Shaping a nanobody against a helix-turn-helix regulator

The starting design was a 126-residue nanobody set against the side of a helix and the loop that follows it. Its target was a helix-turn-helix transcriptional regulator from Pseudomonadota, possibly one domain of a larger protein. All structures and outcomes described here were predicted by a model, and none was measured.

Target sequence: MMTKSKQYIAGQIGRCIAKRRLAANLTQDQVAESLGIGYEAVSRMERGVTIPTIIRLAELADIFGCGIQELIIESSTRADDQSEQIRSMLAQLSKDDRKIILDTVETLYLRLKSP

Starting nanobody: QVQLVESGGGLVQAGGSLRLSCAASGNIDDLSAVGWYRQTPGSQRELVATIVMDRDDDAGNTNYVDSVKGRFTISGDNAKNTVYLQMSSLKPEDTAVYYCNLMNALSTSSGEGNYWGQGTQVTVSS

Structure prediction before any mutation:
Amino acid sequence: MMTKSKQYIAGQIGRCIAKRRLAANLTQDQVAESLGIGYEAVSRMERGVTIPTIIRLAELADIFGCGIQELIIESSTRADDQSEQIRSMLAQLSKDDRKIILDTVETLYLRLKSP
Amino acid sequence: QVQLVESGGGLVQAGGSLRLSCAASGNIDDLSAVGWYRQTPGSQRELVATIVMDRDDDAGNTNYVDSVKGRFTISGDNAKNTVYLQMSSLKPEDTAVYYCNLMNALSTSSGEGNYWGQGTQVTVSS
Repeated sequence: MMTKSKQYIAGQIGRCIAKRRLAANLTQDQVAESLGIGYEAVSRMERGVTIPTIIRLAELADIFGCGIQELIIESSTRADDQSEQIRSMLAQLSKDDRKIILDTVETLYLRLKSP
Repeated sequence: QVQLVESGGGLVQAGGSLRLSCAASGNIDDLSAVGWYRQTPGSQRELVATIVMDRDDDAGNTNYVDSVKGRFTISGDNAKNTVYLQMSSLKPEDTAVYYCNLMNALSTSSGEGNYWGQGTQVTVSS
């Protein structure tokens, strides 16, 4: 697992907060009102400018009706399913054959990423 | 500024199906929530279904009110900035004006980034 910068971690938490707020169908103003703070404080957390305390994350999790881990670890249902499919296929291959697949995927990714 | 255009409403017999569309245009964030609400005269708007739209991920969290679970399906198409509500096994109590709502994630102002369509009538006859 790679070491992540403080800025990257703050951005990840902010995206998780925004996603869970949207999933709960709440505006930033509604979350701010529930927490007794200004909407700009909510906006700063979601943009990764500030890192919320653990207590603040627990409060947010309660407001959103989710677990606190869902505000720290970014996940995607479709991408997670696709990643599991790929992992299952790789597990059935030799080390040398896995390398071929990884190199091919990287080549395709780089090509598709750039117009 | 975001504009929402609902379509697909109409008159249908009980047990029938309709598909509502909500096409969005304007300054839509990479992350947003789109939902369908419905309202009968004299009542407040009721949430029906929502989906989180993410430009980088085709899978979105969906939520449904209990009365429509198993009958309605919400889905999104990022390429068209459009969200659909597939309504099946329609009942007379589903009769309402259906409104599309879009909430952008990265609003810089209180209350901004929350948009509504003008609504489309769905009428289910017995």

Residues are numbered sequentially along each chain, without an antibody numbering scheme. The binder's L31, A33, V52, M103 and A105, drawn from all three CDRs, gathered around the target's L22. In CDR2, D54 formed a salt bridge with the target's K19, and A59 rested on R78. CDR3 made hydrogen bonds to the target's R21, D29 and Y39, while framework residues Y37 and N63 bonded to its N25 and the backbone of A23. Each trial mutated the best design so far, called the reference, and was compared with it.

Trial 1 made V52Y in CDR2. Predicted binding by this variant trailed that of the reference. The valine had lain against the target's L22 and A23, whereas the tyrosine variant could not be placed with confidence. A large ring may not fit so close to the helix. V52 stayed.

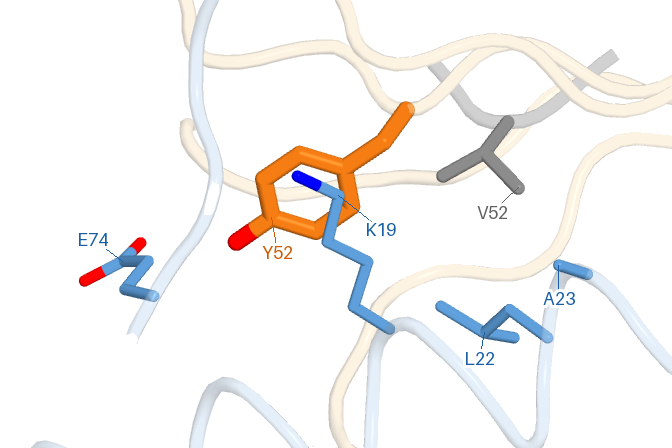
V52Y beside the target's K19, L22, A23 and E74, with the old side chain gray, the new one orange and target residues blue. Here and below, any dashes link polar atoms that lie close in one sampled model; the description keeps to bonds found in a majority of the models.

Trial 2 made A33I in CDR1. With it, the target was expected to be held far more weakly. The alanine had touched the target's L22, and no reliable pose emerged with isoleucine. Isoleucine branches at its beta carbon, so it may have put bulk too near the backbone. The mutation was dropped.

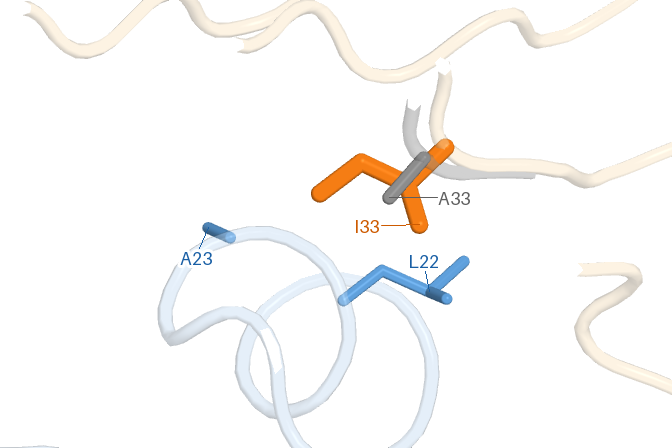
A33I with the target's L22 and A23.

Trial 3 made S109Y in CDR3. Under this mutation, the modelled interface became neither stronger nor weaker. Serine had only grazed the target's Y39, while tyrosine lay against both Y39 and D29. However, the binder's S110 lost its hydrogen bond to D29 and A105 left L22, so gains and losses may have cancelled. The reference was unchanged.

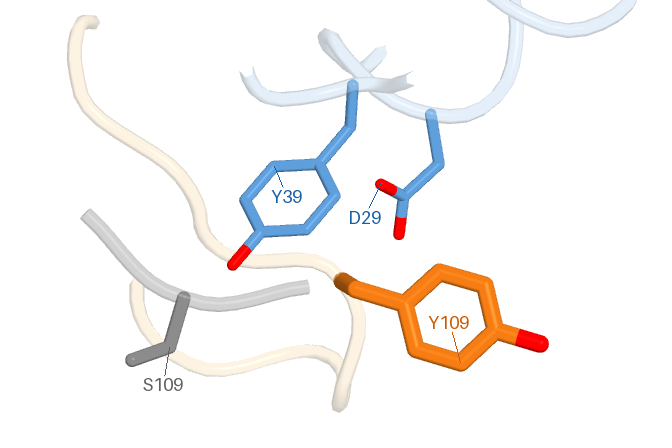
S109Y with the target's D29 and Y39, the old binder laid onto the new pose.

Trial 4 made D58N in CDR2. Against the reference, it likely tied on predicted binding. Aspartate had scarcely reached the target's R78, and its neutral counterpart made no lasting contact. The binder's S110 again lost its bond to D29. A charge so loosely engaged was probably contributing little, and D58 remained.

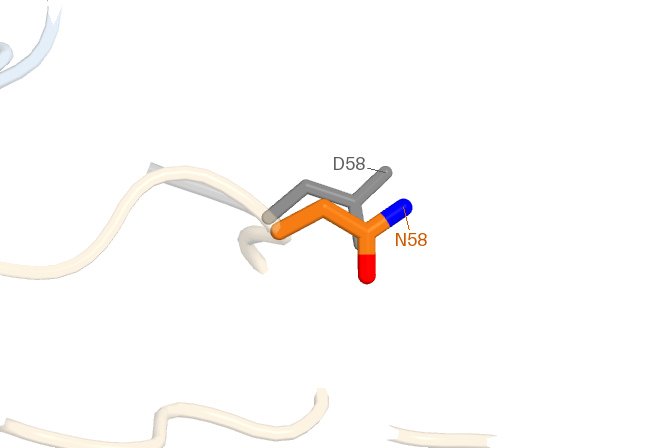
D58N, the old binder laid onto the new pose, with no target residue near enough to draw.

Trial 5 made A33L in CDR1. Against the target, this variant was predicted to perform better than the reference. Leucine kept alanine's contact with the target's L22 and also reached N25. The binder's L31 shifted from L22 to R15, Y37 lost its hydrogen bond to N25, and A105 left L22. Leucine and isoleucine are isomers, so their opposite outcomes suggest that shape mattered: leucine branches one carbon farther out, where there may be more room. A33L was carried forward.

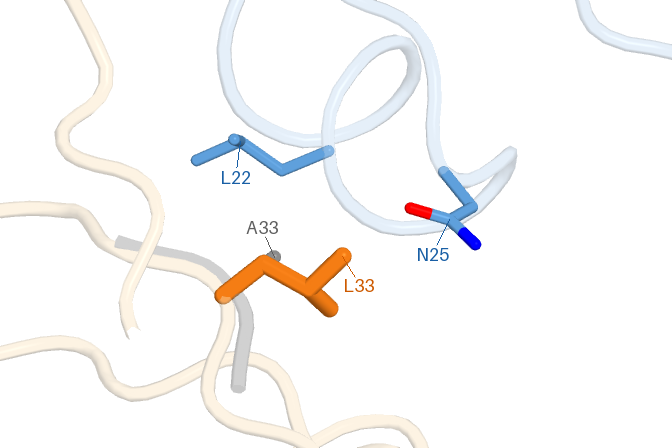
A33L with the target's L22 and N25.

Trial 6 combined D58E in CDR2 with L106H in CDR3. Computed binding by this variant surpassed that of the reference. Glutamate, one methylene longer than aspartate, settled against the target's R78 and formed a salt bridge with it. Leucine at 106 had brushed the target's R21, Q28 and R47, and histidine similarly skimmed Q28 and Y39. The binder's D56 also came to rest on R15. The salt bridge is a plausible explanation, but neither mutation was tested alone. Both entered the reference.

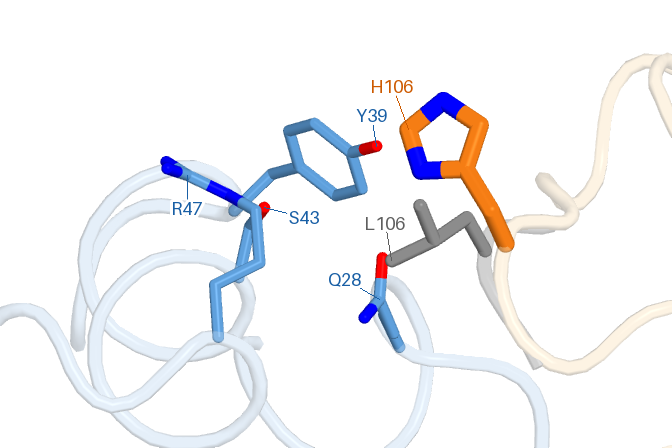
L106H with the target's Q28, Y39, S43 and R47.

Trial 7 combined D54Y in CDR2 with A105I in CDR3. With both in place, the predicted hold on the target was much weaker. In the reference, D54 formed salt bridges with the target's R15 and K19, despite lying near the acidic E74, and the backbone of A105 bonded to R21. The variant's placement was too uncertain to read contacts from. Losing the charge or adding a beta-branched residue could each have done harm, and neither mutation was kept.

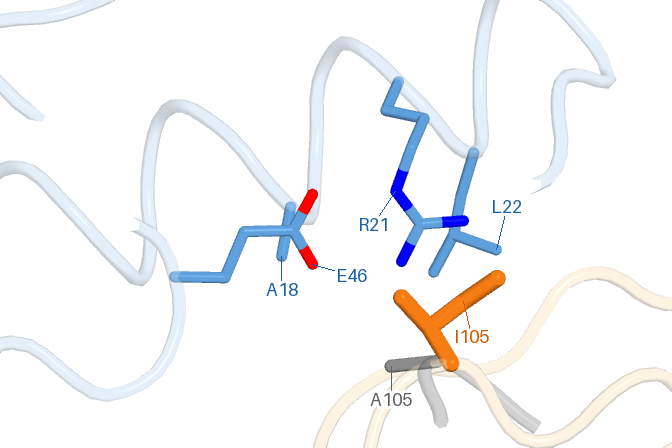
A105I with the target's A18, R21, L22 and E46, the variant laid onto the earlier design's pose.

Trial 8 made S109N in CDR3. It left the computed strength of the interface about the same. By then the backbone of S109 was bonded to the target's D29, whereas asparagine only brushed Y39, and the binder's D56 came away from R15. Together with the tyrosine result, this suggested a tolerant position. Serine was retained.

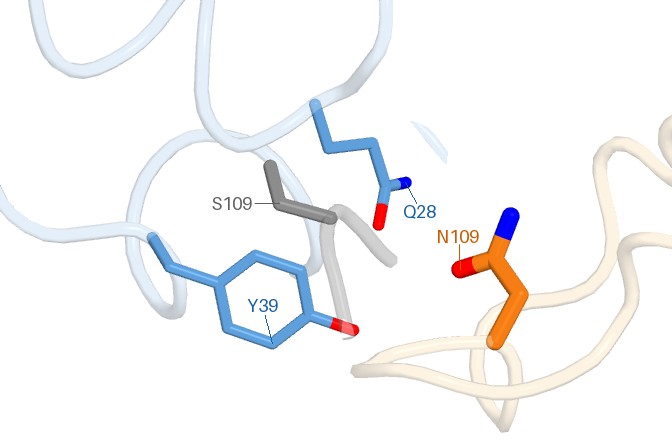
S109N with the target's Q28 and Y39, the old binder laid onto the new pose.

Trial 9 made S32L in CDR1. Against the reference, it likely lost on predicted binding. Leucine touched the target's L22 no more closely than serine had. Meanwhile the binder's L31 moved from R15 back to L22, and D56 also left R15. The added bulk apparently disturbed its neighbors without earning a contact of its own, and it was rejected.

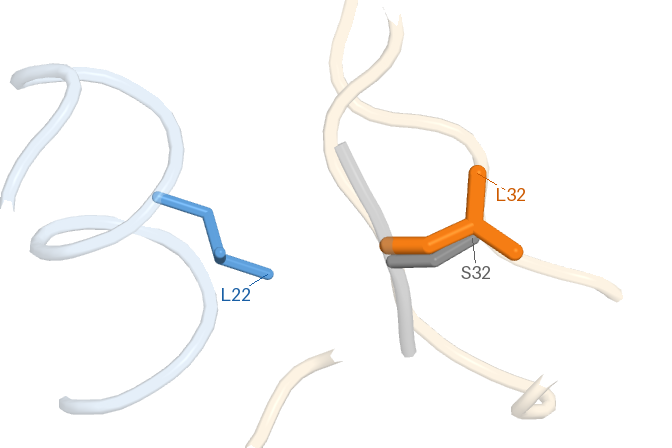
S32L with the target's L22.

Trial 10 made D30W in CDR1. In the model, this variant performed worse against the target than the reference. Aspartate had been just within reach of the target's R15, and tryptophan lay across R15 and K19. Aromatic rings can pair well with such cationic side chains, but the binder's L31, D54 and D56 all lost their contacts with R15, and L31 returned to L22. The ring seems to have cost more than it supplied, so D30 stayed.

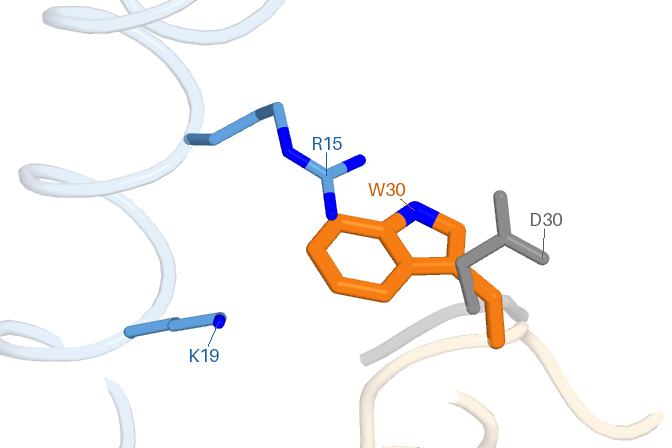
D30W with the target's R15 and K19.

Trial 11 made L31W in CDR1. Predicted binding by this variant fell far behind that of the reference. Leucine had fitted against the target's R15, A18 and K19, where a small alanine and the aliphatic stems of two basic residues offer a nonpolar patch. With tryptophan, the model found no convincing arrangement, perhaps because the rigid double ring was too large for that patch. L31 was kept.

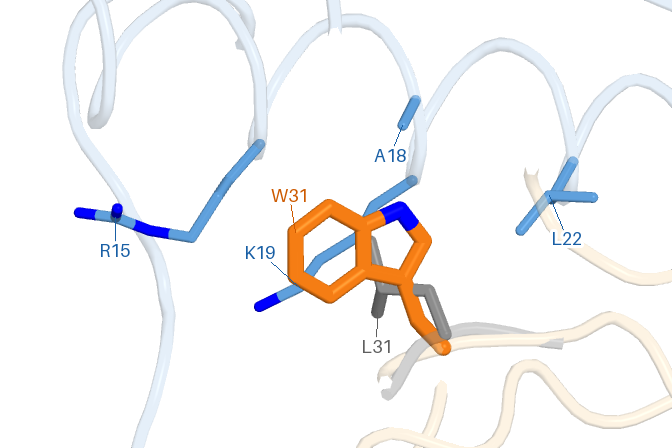
L31W with the target's R15, A18, K19 and L22.

Trial 12 made A105R in CDR3. With it adopted, the target was expected to be held more tightly. Arginine preserved alanine's backbone hydrogen bond to the target's R21, extended along R15 and A18, and bonded to the backbone of E46. This put positive charge near R15, but the binder's D30 gained a salt bridge to R15 that may have offset the repulsion. Position 105 evidently had room for a long, flexible side chain. A105R joined the reference.

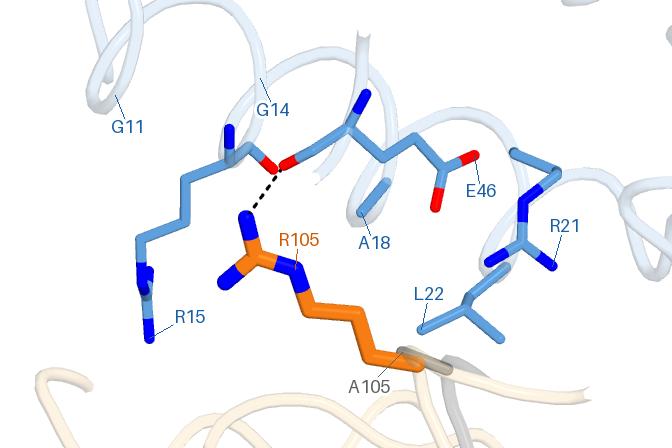
A105R with target residues including R15, A18, R21, L22 and E46.

Trial 13 combined L33F in CDR1 with D56Q in CDR2. Under this pair, the modelled interface became far weaker. L33 had covered the target's L22 and N25, and D56 had by then formed a salt bridge with R15. The variant yielded no trustworthy pose. The ring may have crowded the space that suited leucine, or the lost charge may have mattered, and the trial could not separate the two. Both were discarded.

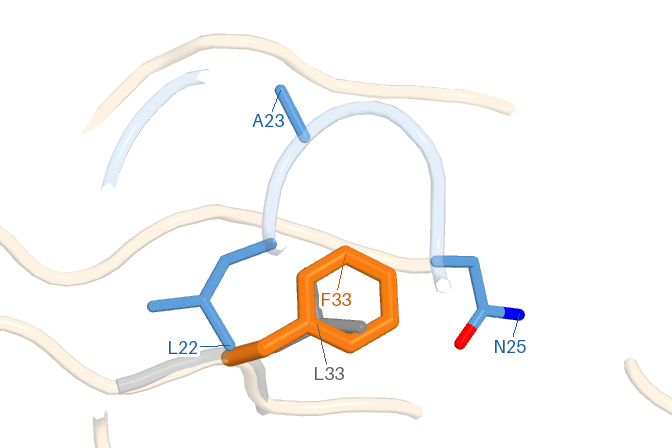
L33F with the target's L22, A23 and N25, the variant laid onto the earlier design's pose.

Trial 14 made T108P in CDR3. Against the reference, it likely won on predicted binding. Proline kept threonine's contact with the target's Y39 and added a backbone-to-backbone hydrogen bond with D29, while the binder's S109 gave up its bonds to D29. Farther away, the binder's E58 and G60 gained backbone bonds to T77, and E58 lay closer against R78. Proline restricts the backbone and may have steadied the loop, though that does not readily explain the distant gains. T108P was carried forward.

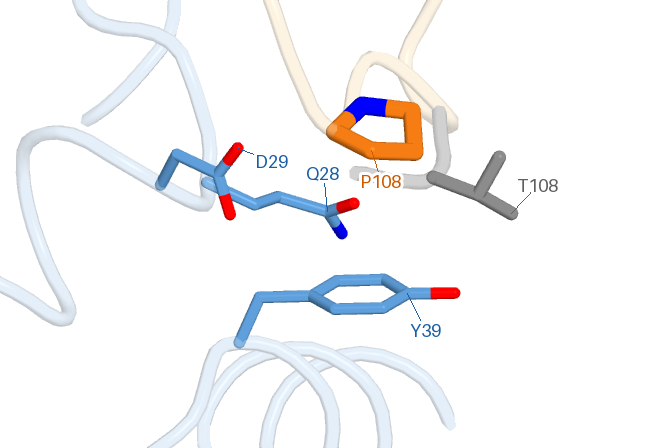
T108P with the target's Q28, D29 and Y39.

Trial 15 combined D54H in CDR2 with P108K in CDR3. Against the target, this variant was predicted to perform worse than the reference. Histidine lost aspartate's salt bridges to the target's R15 and K19 and found no stable partner. Lysine kept proline's backbone bond to D29 and contact with Y39, and also leaned on D29. The binder's V52 gained contact with L22, but D30, L31 and D56 all lost their hold on R15. That unravelling suggests D54 mattered, although the loss of proline may have contributed. Neither mutation was kept.

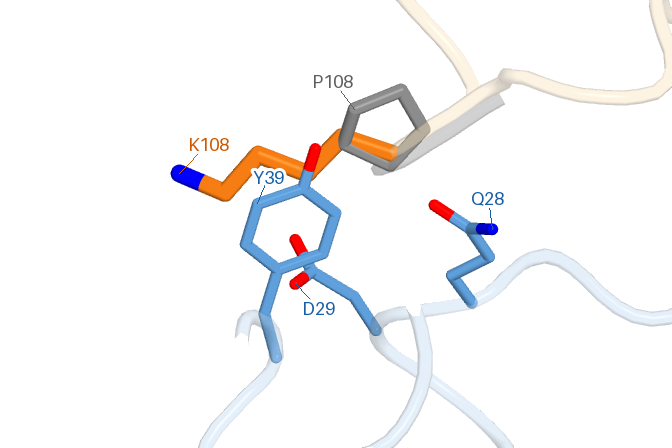
P108K with the target's Q28, D29 and Y39.

The best design overall was the reference left by trial 14, carrying A33L, D58E, A105R, L106H and T108P. It had a confidently modelled interface and far better predicted binding than the starting design.

Final nanobody: QVQLVESGGGLVQAGGSLRLSCAASGNIDDLSLVGWYRQTPGSQRELVATIVMDRDDEAGNTNYVDSVKGRFTISGDNAKNTVYLQMSSLKPEDTAVYYCNLMNRHSPSSGEGNYWGQGTQVTVSS

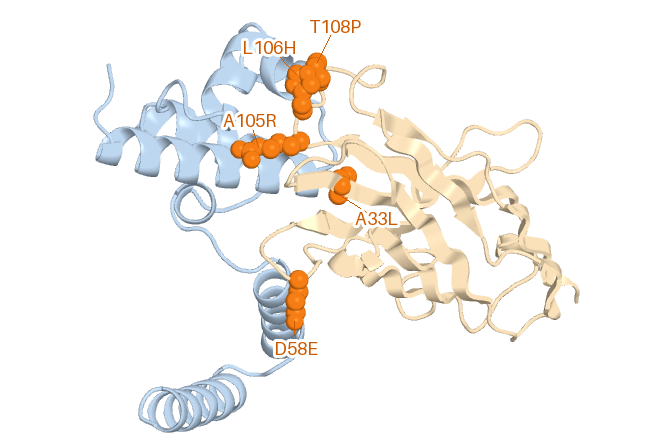
The whole final complex, with the target pale blue, the binder pale orange and side chains that differ from the start shown as orange spheres.

The predictions favored aliphatic side chains of the right shape along the target's helix and loop: binder L31 on R15, A18 and K19, L33 and M103 on L22 and N25, and V52 on A23. They also favored acids facing the target's basic residues, with D30, D54 and D56 around R15, D54 and D57 at K19, and glutamate at 58 reaching R78. In CDR3, they preferred a long arginine at 105, reaching the backbone of the target's E46, and proline at 108 beside D29 and Y39. Polar framework residues completed the interface, with Y37 again bonded to the target's N25, N63 to A23, and residues 60 to 62 to T77, D80 and D81.

The predictions argued against large aromatics at binder positions 30, 31 and 52, isoleucine at 33 and leucine at 32, while the substitutions at 109 made little difference. Replacing D54 or D56 also looked unfavorable, though each was tried only alongside another mutation. Above all, the predictions favored additions that left the network around the target's R15 intact.